# Side-chain replacements in a minibinder against a Lysobacter secreted and surface protein

Target, a secreted and surface protein from Lysobacter: MAPAGAMADSAARALPETAPKNLLEVAAAQGSFSIFCDSVERAGLTELLNGNGPFTAFIPIDAAFGKLPEGMLETLFRPENKSQLADVLYGHLVPKRKTVVEFERWDALKTVNGRNVAIQSVNKQVSFGTGKVMLPNIYSSNAVIHGIDRVNLPTN

Starting binder: SELEELQRRERELEELIRGWIGAKRFFQRKVRLYKRLLREEPGGEKGAEYRMLIRRYTRYVRSYKEFIRAYKAELREVRRRIRALQ

Modelled complex:
């Protein structure tokens, strides 16, 4: 699937060489992570994710957010729920750089919110919690991104 | 088997399409919200912000419609192949 139609022209016009892009810039350019990017701004996490890292970001694709129960995403985006939204996002961030090959050696990863999330590898399909990795190993200057097909929600 | 693989792909496509429709509807509601807010407060920094968000979210909705169209076309082909094997 090609990126948005003007990407090549924009890159050619903007810079003689492409500047290294961080996690948020790369996620925005993918076209499939718009809800994640909006959530980061909403939760006030932009400065953290622009930082040095390293991170592994298991980013739900927009379709994954679209599978949440009706009204849940709108509720998470309400101003009074900013801390809850941040907790969800932290549950998708690991403060280390991990590629998908490395996951076969692990059965859980500790996320930024302090919880362990299970890693499963079955028939070369890797899952992070409830989400299957669909877009593995998207590299950025401060993180590796893995697109997943479900949103992992904190347990009670 | 080929039939089992096609049936698995059919279920995957159905879930993907449902998810992309959900994401599309989320941003369609945001576009409607910001259009209402813009009518109430069209000028200044708030008006400029609302117009920017309307443009951004309208672009997301357009992209999602393209994804949905492509996945529905694949789903039709998968279903045609399932019927051919039965």
């Amino acid at each position: 699937m090609a990126p948005a139609g003007a990407m090549a022209d924009s890159a050619a016009r903007a810079l003689p060489e492409t500047a290294p892009k961080n996690l948020l810039e790369v996620a925005a350019a993918q076209g499939s992570f718009s809800i994640f990017c909006d959530s980061v701004e909403r939760a006030g996490l932009t400065e953290l994710l622009n930082g040095n890292g390293p991170f592994t970001a298991f980013i739900p694709i927009d379709a994954a957010f679209g599978k949440l129960p009706e009204g849940m995403l709108e509720t998470l985006f309400r101003p009074e729920n900013k801390s809850q939204l941040a907790d969800v996002l932290y549950g998708h961030l690991v403060p280390k750089r991990k590629t998908v090959v490395e996951f076969e050696r692990w059965d859980a990863l500790k996320t930024v919110n302090g919880r362990n999330v299970a890693i499963q590898s079955v028939n070369k399909q890797v899952s992070f919690g409830t989400g299957k990795v669909m877009l593995p190993n998207i590299y950025s200057s401060n993180a590796v991104i893995h697109g997943i097909d479900r949103v992992n929600l904190p347990t009670n | 088997s080929e039939l089992e693989e096609l049936q698995r792909r059919e279920r995957e496509l159905e879930e993907l399409i449902r998810g992309w429709i959900g994401a599309k509807r989320f941003f369609q509601r945001k576009v409607r919200l910001y259009k209402r807010l813009l009518r109430e407060e069209p000028g200044g920094e708030k008006g400029a912000e609302y117009r920017m968000l309307i443009r951004r979210y309208t672009r997301y909705v357009r992209s999602y419609k393209e994804f949905i169209r492509a996945y529905k076309a694949e789903l039709r082909e998968v279903r045609r192949r399932i019927r051919a094997l039965q």

All structures and binding effects described here are computed predictions, and none has been measured.

## Tyrosine in place of Ala23

Ala23, in the binder's first helix, rests against the target's Asp62. On this prediction, tyrosine here would make binding weaker. The variant cannot be placed reliably on the target, so crowding by the large ring is only a plausible cause. The starting design remains the incumbent, the best so far.

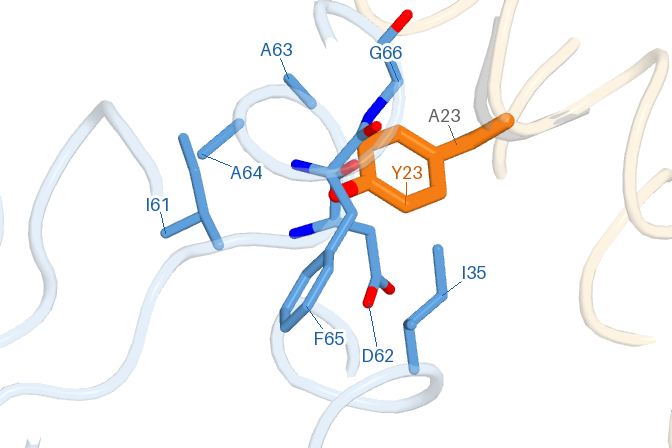
Tyrosine (orange) in place of Ala23 (gray), laid onto the earlier pose, with target residues including Ile35 and Asp62 in blue. Throughout, dashed lines are the polar contacts of just the one model drawn; the description keeps to bonds found in a majority of the models.

## Lysine in place of Glu15

Glu15, also in the first helix, forms salt bridges with target Lys67 and Arg150. Applied to this binder, lysine is predicted to be highly detrimental to binding. No dependable bound arrangement emerges, probably because reversing the charge turns attraction into repulsion.

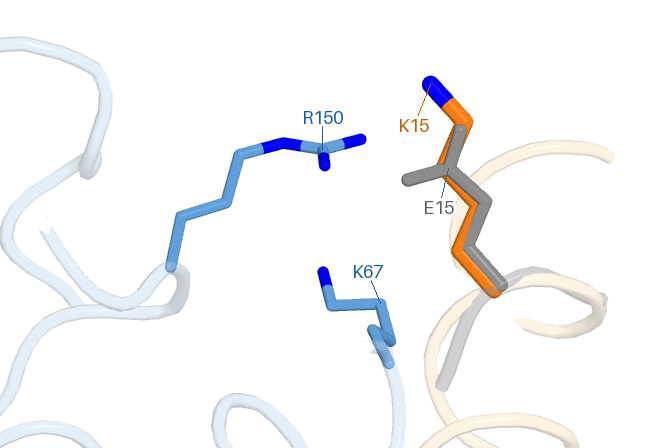
Lysine in place of Glu15, laid onto the earlier pose beside target Lys67 and Arg150.

## Tyrosine in place of Trp20

The first helix's Trp20 lies against target Ser32, Asp62 and Ala63. For the tyrosine variant, the modelled interface binds far better. Tyr20 keeps the contacts with Asp62 and Ala63 but not Ser32, and binder Ala23 no longer meets Asp62. A single aromatic ring may fit here more comfortably than the broad indole. This variant becomes the incumbent.

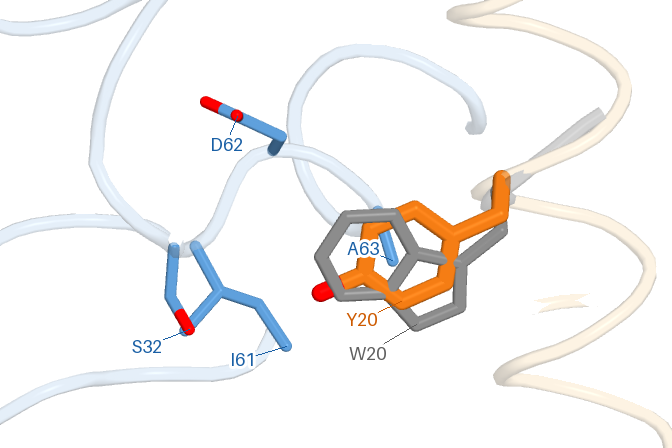
Tyrosine in place of Trp20, with target Ser32, Asp62 and Ala63.

## Methionine in place of Tyr64

From the second helix, Tyr64 leans on target Asp62 and hydrogen-bonds to it. With methionine, predicted binding is impaired. Met64 still touches Asp62 but has no hydroxyl to offer the carboxylate, and binder Arg56 loses a salt bridge to target Asp38. These polar losses seem to outweigh new packing by the binder's Ala23, Phe26 and Phe27.

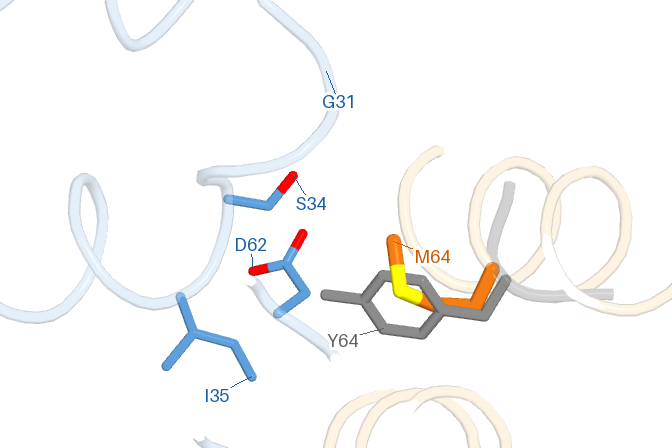
Methionine in place of Tyr64, with target Ser34, Ile35 and Asp62.

## Serine in place of Gly19

Gly19, in the first helix, just grazes target Asp62, Ala63, Gly66 and Lys67. With serine there, the binder is expected to hold the target far more loosely. Its position becomes uncertain; the helix may pass too close to the target to admit a side chain.

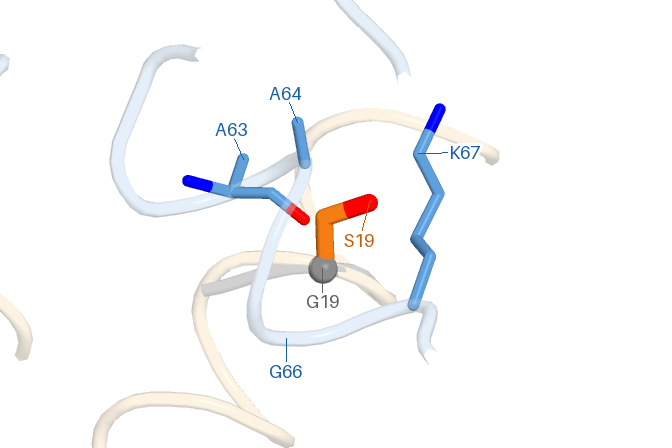
Serine in place of Gly19, laid onto the earlier pose near target Ala63, Gly66 and Lys67.

## Leucine in place of Tyr20

The incumbent's Tyr20 sits against target Asp62 and Ala63. Under replacement by leucine, computed affinity moves sharply downward. No trustworthy complex results, but a branched aliphatic group is probably a poor substitute for a flat ring on this surface.

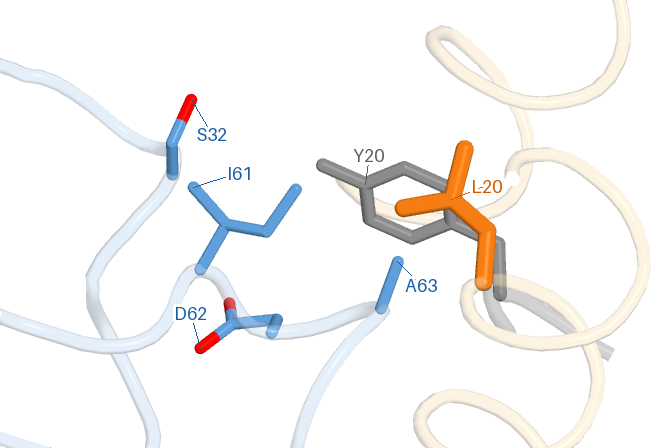
Leucine in place of Tyr20, laid onto the earlier pose beside target Asp62 and Ala63.

## Valine in place of Gly19

Binder Gly19 brings only backbone to the target's surface around Ala63 and Gly66. On this prediction, valine would make binding much weaker. The binding mode is unresolved, and valine's branching next to the backbone likely obstructs close approach.

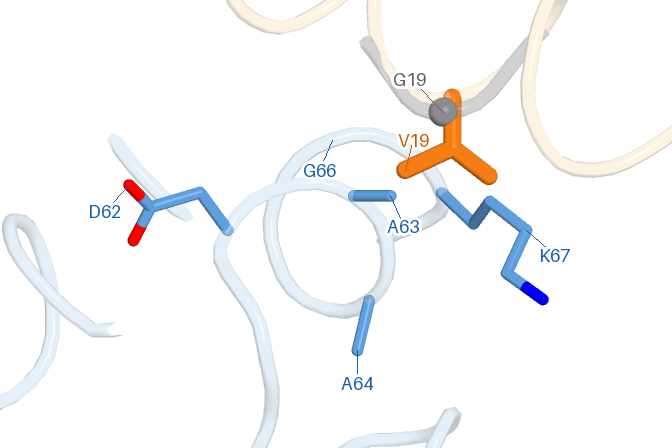
Valine in place of Gly19, laid onto the earlier pose near target Asp62, Ala63, Gly66 and Lys67.

## Leucine in place of Lys30

Lys30, in the first helix, touches target Phe77 in the starting design but has no lasting partner in the incumbent. Leucine here is predicted to be beneficial for binding. It finds no steady partner in this variant either, so contacts do not explain the gain, though a nonpolar, helix-favoring residue may suit the neighborhood of Phe77. Leu30 joins Tyr20 in the incumbent.

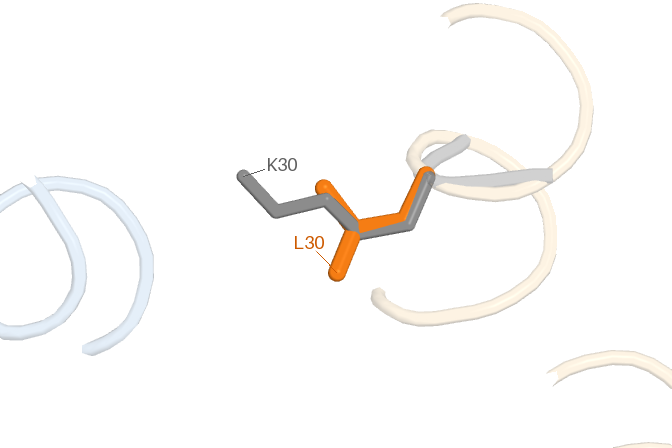
Leucine in place of Lys30, with no target residue near enough to be drawn.

## Tryptophan in place of Arg18

The first helix's Arg18 lies near another positive charge, target Arg150. For the tryptophan variant, the modelled interface binds about the same. Trp18 makes no persistent target contact, and the neutral result suggests that the neighboring like charges cost little. The incumbent keeps Arg18.

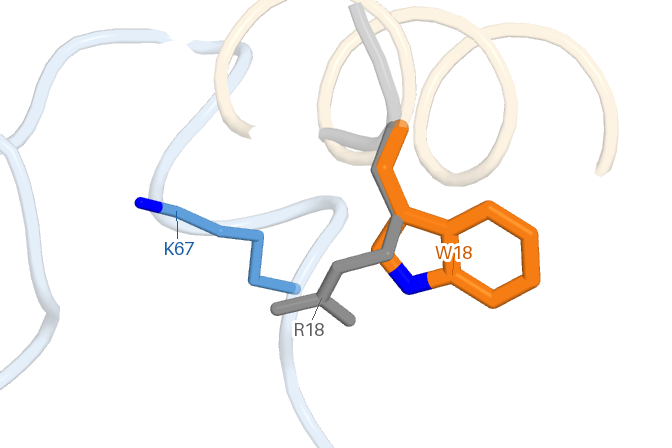
Tryptophan in place of Arg18, with target Lys67.

## Alanine in place of Gly19

Alanine adds a methyl group where binder Gly19 skims target Ala63, Gly66 and their neighbors. Predicted binding under this replacement is severely impaired, and no reliable placement is found. Alanine ordinarily suits a helix better than glycine does, so lack of room is the likelier problem.

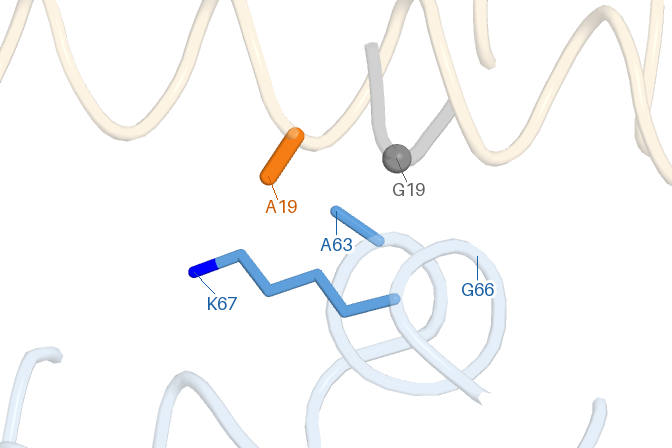
Alanine in place of Gly19, with target Ala63, Gly66 and Lys67.

## Tryptophan in place of Arg56

Arg56, in the second helix, forms salt bridges with Asp38 and Glu41 on a target helix. The tryptophan variant is expected to bind far more loosely. Trp56 engages nothing consistently, presumably because a neutral ring cannot complement this acidic patch as a positive guanidinium group does.

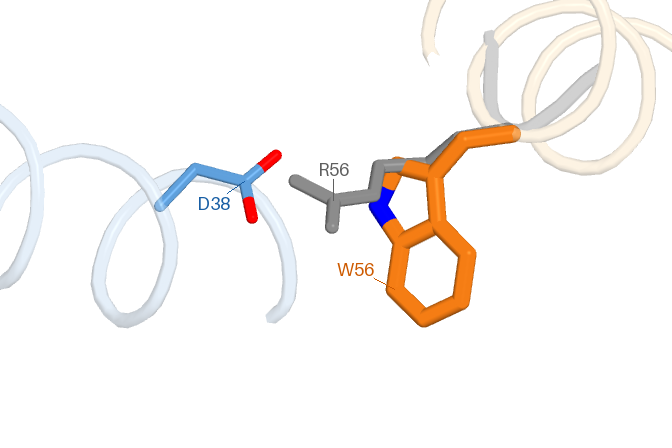
Tryptophan in place of Arg56 near target Asp38, with the earlier binder laid onto the new pose.

## Serine in place of Tyr60

The second helix's Tyr60 covers target Ser34. Under replacement by serine, computed affinity moves downward. Ser60 scarcely reaches Ser34, although binder Ala23 regains contact with target Asp62. The loss of the ring's packing surface is the likely cost.

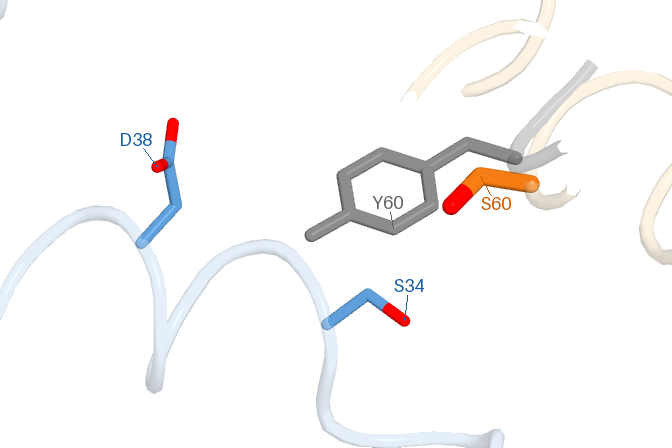
Serine in place of Tyr60, with target Ser34 and Asp38.

## Leucine in place of Tyr57

Tyr57, in the second helix, presses on target Asp38 and hydrogen-bonds to both it and target Arg42. On this prediction, leucine would make binding much weaker. Leu57 only brushes Asp38, apparently lacking the reach and the hydroxyl needed to link the two charged residues.

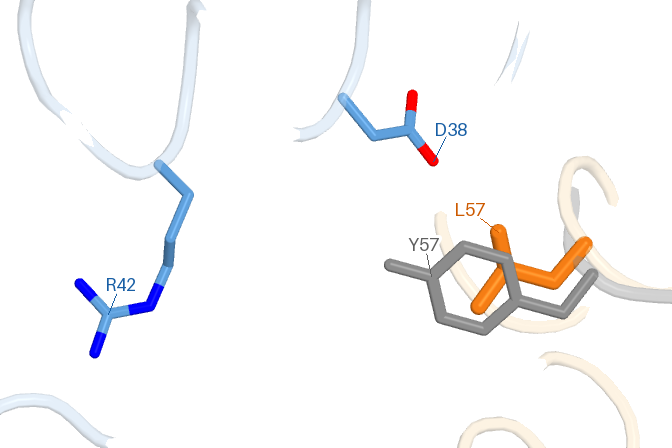
Leucine in place of Tyr57, with target Asp38 and Arg42.

## Lysine in place of Tyr60

Lysine puts a flexible, charged chain where the ring of binder Tyr60 meets target Ser34. The replacement is predicted to be highly detrimental to binding. Lys60 hydrogen-bonds to Ser34, binder Arg29 gains packing against target Glu74, and target Arg42 trades its hydrogen bond with binder Tyr57 for one with binder Tyr34. The new contacts seem not to repay the lost ring and the disturbance at Tyr57.

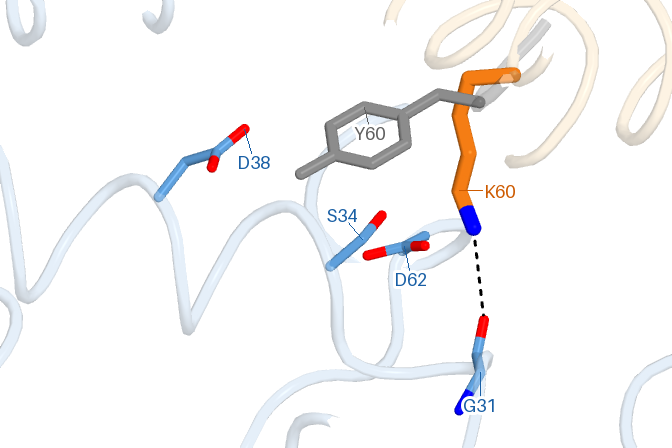
Lysine in place of Tyr60, with target Gly31, Ser34, Asp38 and Asp62.

## Leucine in place of Phe27

Phe27, in the first helix, contacts target Ile35. For the leucine variant, the modelled interface binds better. Leu27 has no stable target contact, but binder Tyr34 gains a hydrogen bond to target Arg42, this time without Tyr57 losing its own. The smaller side chain may help indirectly, by letting its neighbors settle. Leu27 is carried into the incumbent.

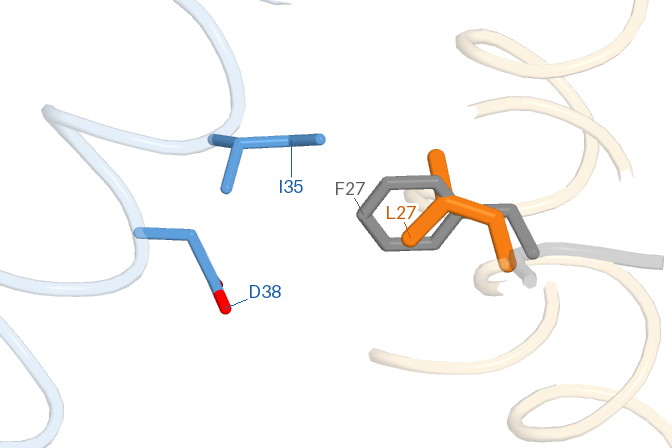
Leucine in place of Phe27, with target Ile35 and Asp38.

## Phenylalanine in place of Tyr60

This replacement removes only the hydroxyl from binder Tyr60, which lies over target Ser34. Predicted binding is essentially preserved. Phe60 also rests on Ser34, which suggests that the ring is what matters here. The incumbent retains tyrosine.

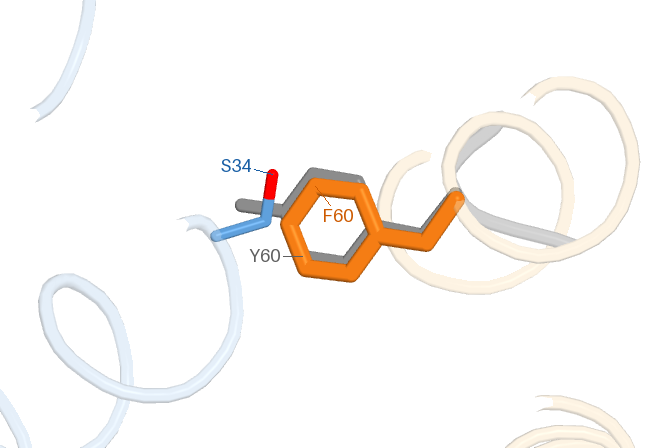
Phenylalanine in place of Tyr60, with target Ser34.

## Leucine in place of Gly19

Leucine brings hydrophobic bulk where binder Gly19 lightly meets target Asp62, Ala63, Gly66 and Lys67. This variant is expected to bind far more loosely. As with serine, valine and alanine, no convincing complex forms, which points to a limit on space whatever the side chain's chemistry.

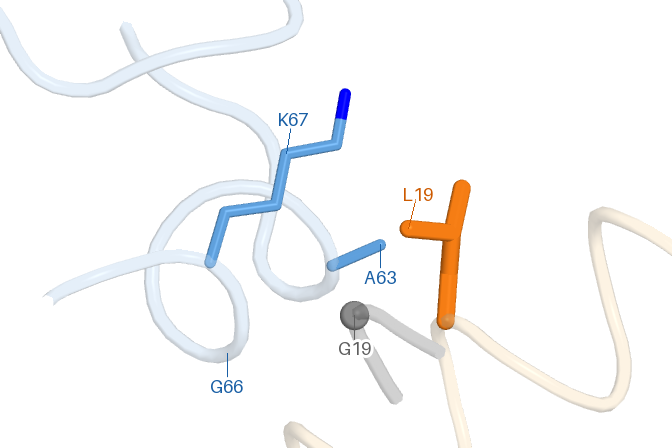
Leucine in place of Gly19, with target Ala63, Gly66 and Lys67.

## The resulting design and the target's preferences

The best design overall carries tyrosine in place of Trp20 and leucine in place of both Phe27 and Lys30. It is predicted to bind far better than the starting binder, through a confidently modelled interface in which Leu30 now rests against target Phe77.

Its sequence: SELEELQRRERELEELIRGYIGAKRFLQRLVRLYKRLLREEPGGEKGAEYRMLIRRYTRYVRSYKEFIRAYKAELREVRRRIRALQ

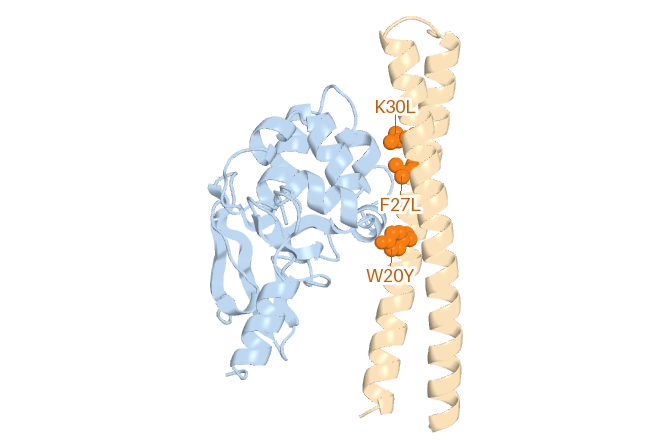
The whole final complex, with the target pale blue, the binder pale orange and the side chains that differ from the start as orange spheres.

On the binder's first helix, the predictions favor an acidic residue at 15, facing target Lys67 and Arg150, and glycine at 19. Position 20 is best served by an aromatic ring, tyrosine ahead of tryptophan, and position 23 by alanine rather than tyrosine. Leucine is preferred at 27 and 30, for less certain reasons. Binder Phe26 packs against target Leu73, Glu74 and Phe77, while binder Arg29 and Tyr34 pair with target Glu74 and Arg42 respectively, though no variant tests these positions.

On the second helix, they favor arginine at 56 for target Asp38 and Glu41, hydrogen-bonding tyrosines at 57 and 64, and a ring at 60, with or without a hydroxyl. They argue against reversing the charge at 15, removing it at 56, adding even a small side chain at 19, and giving up the aromatic residues at 20, 57, 60 or 64.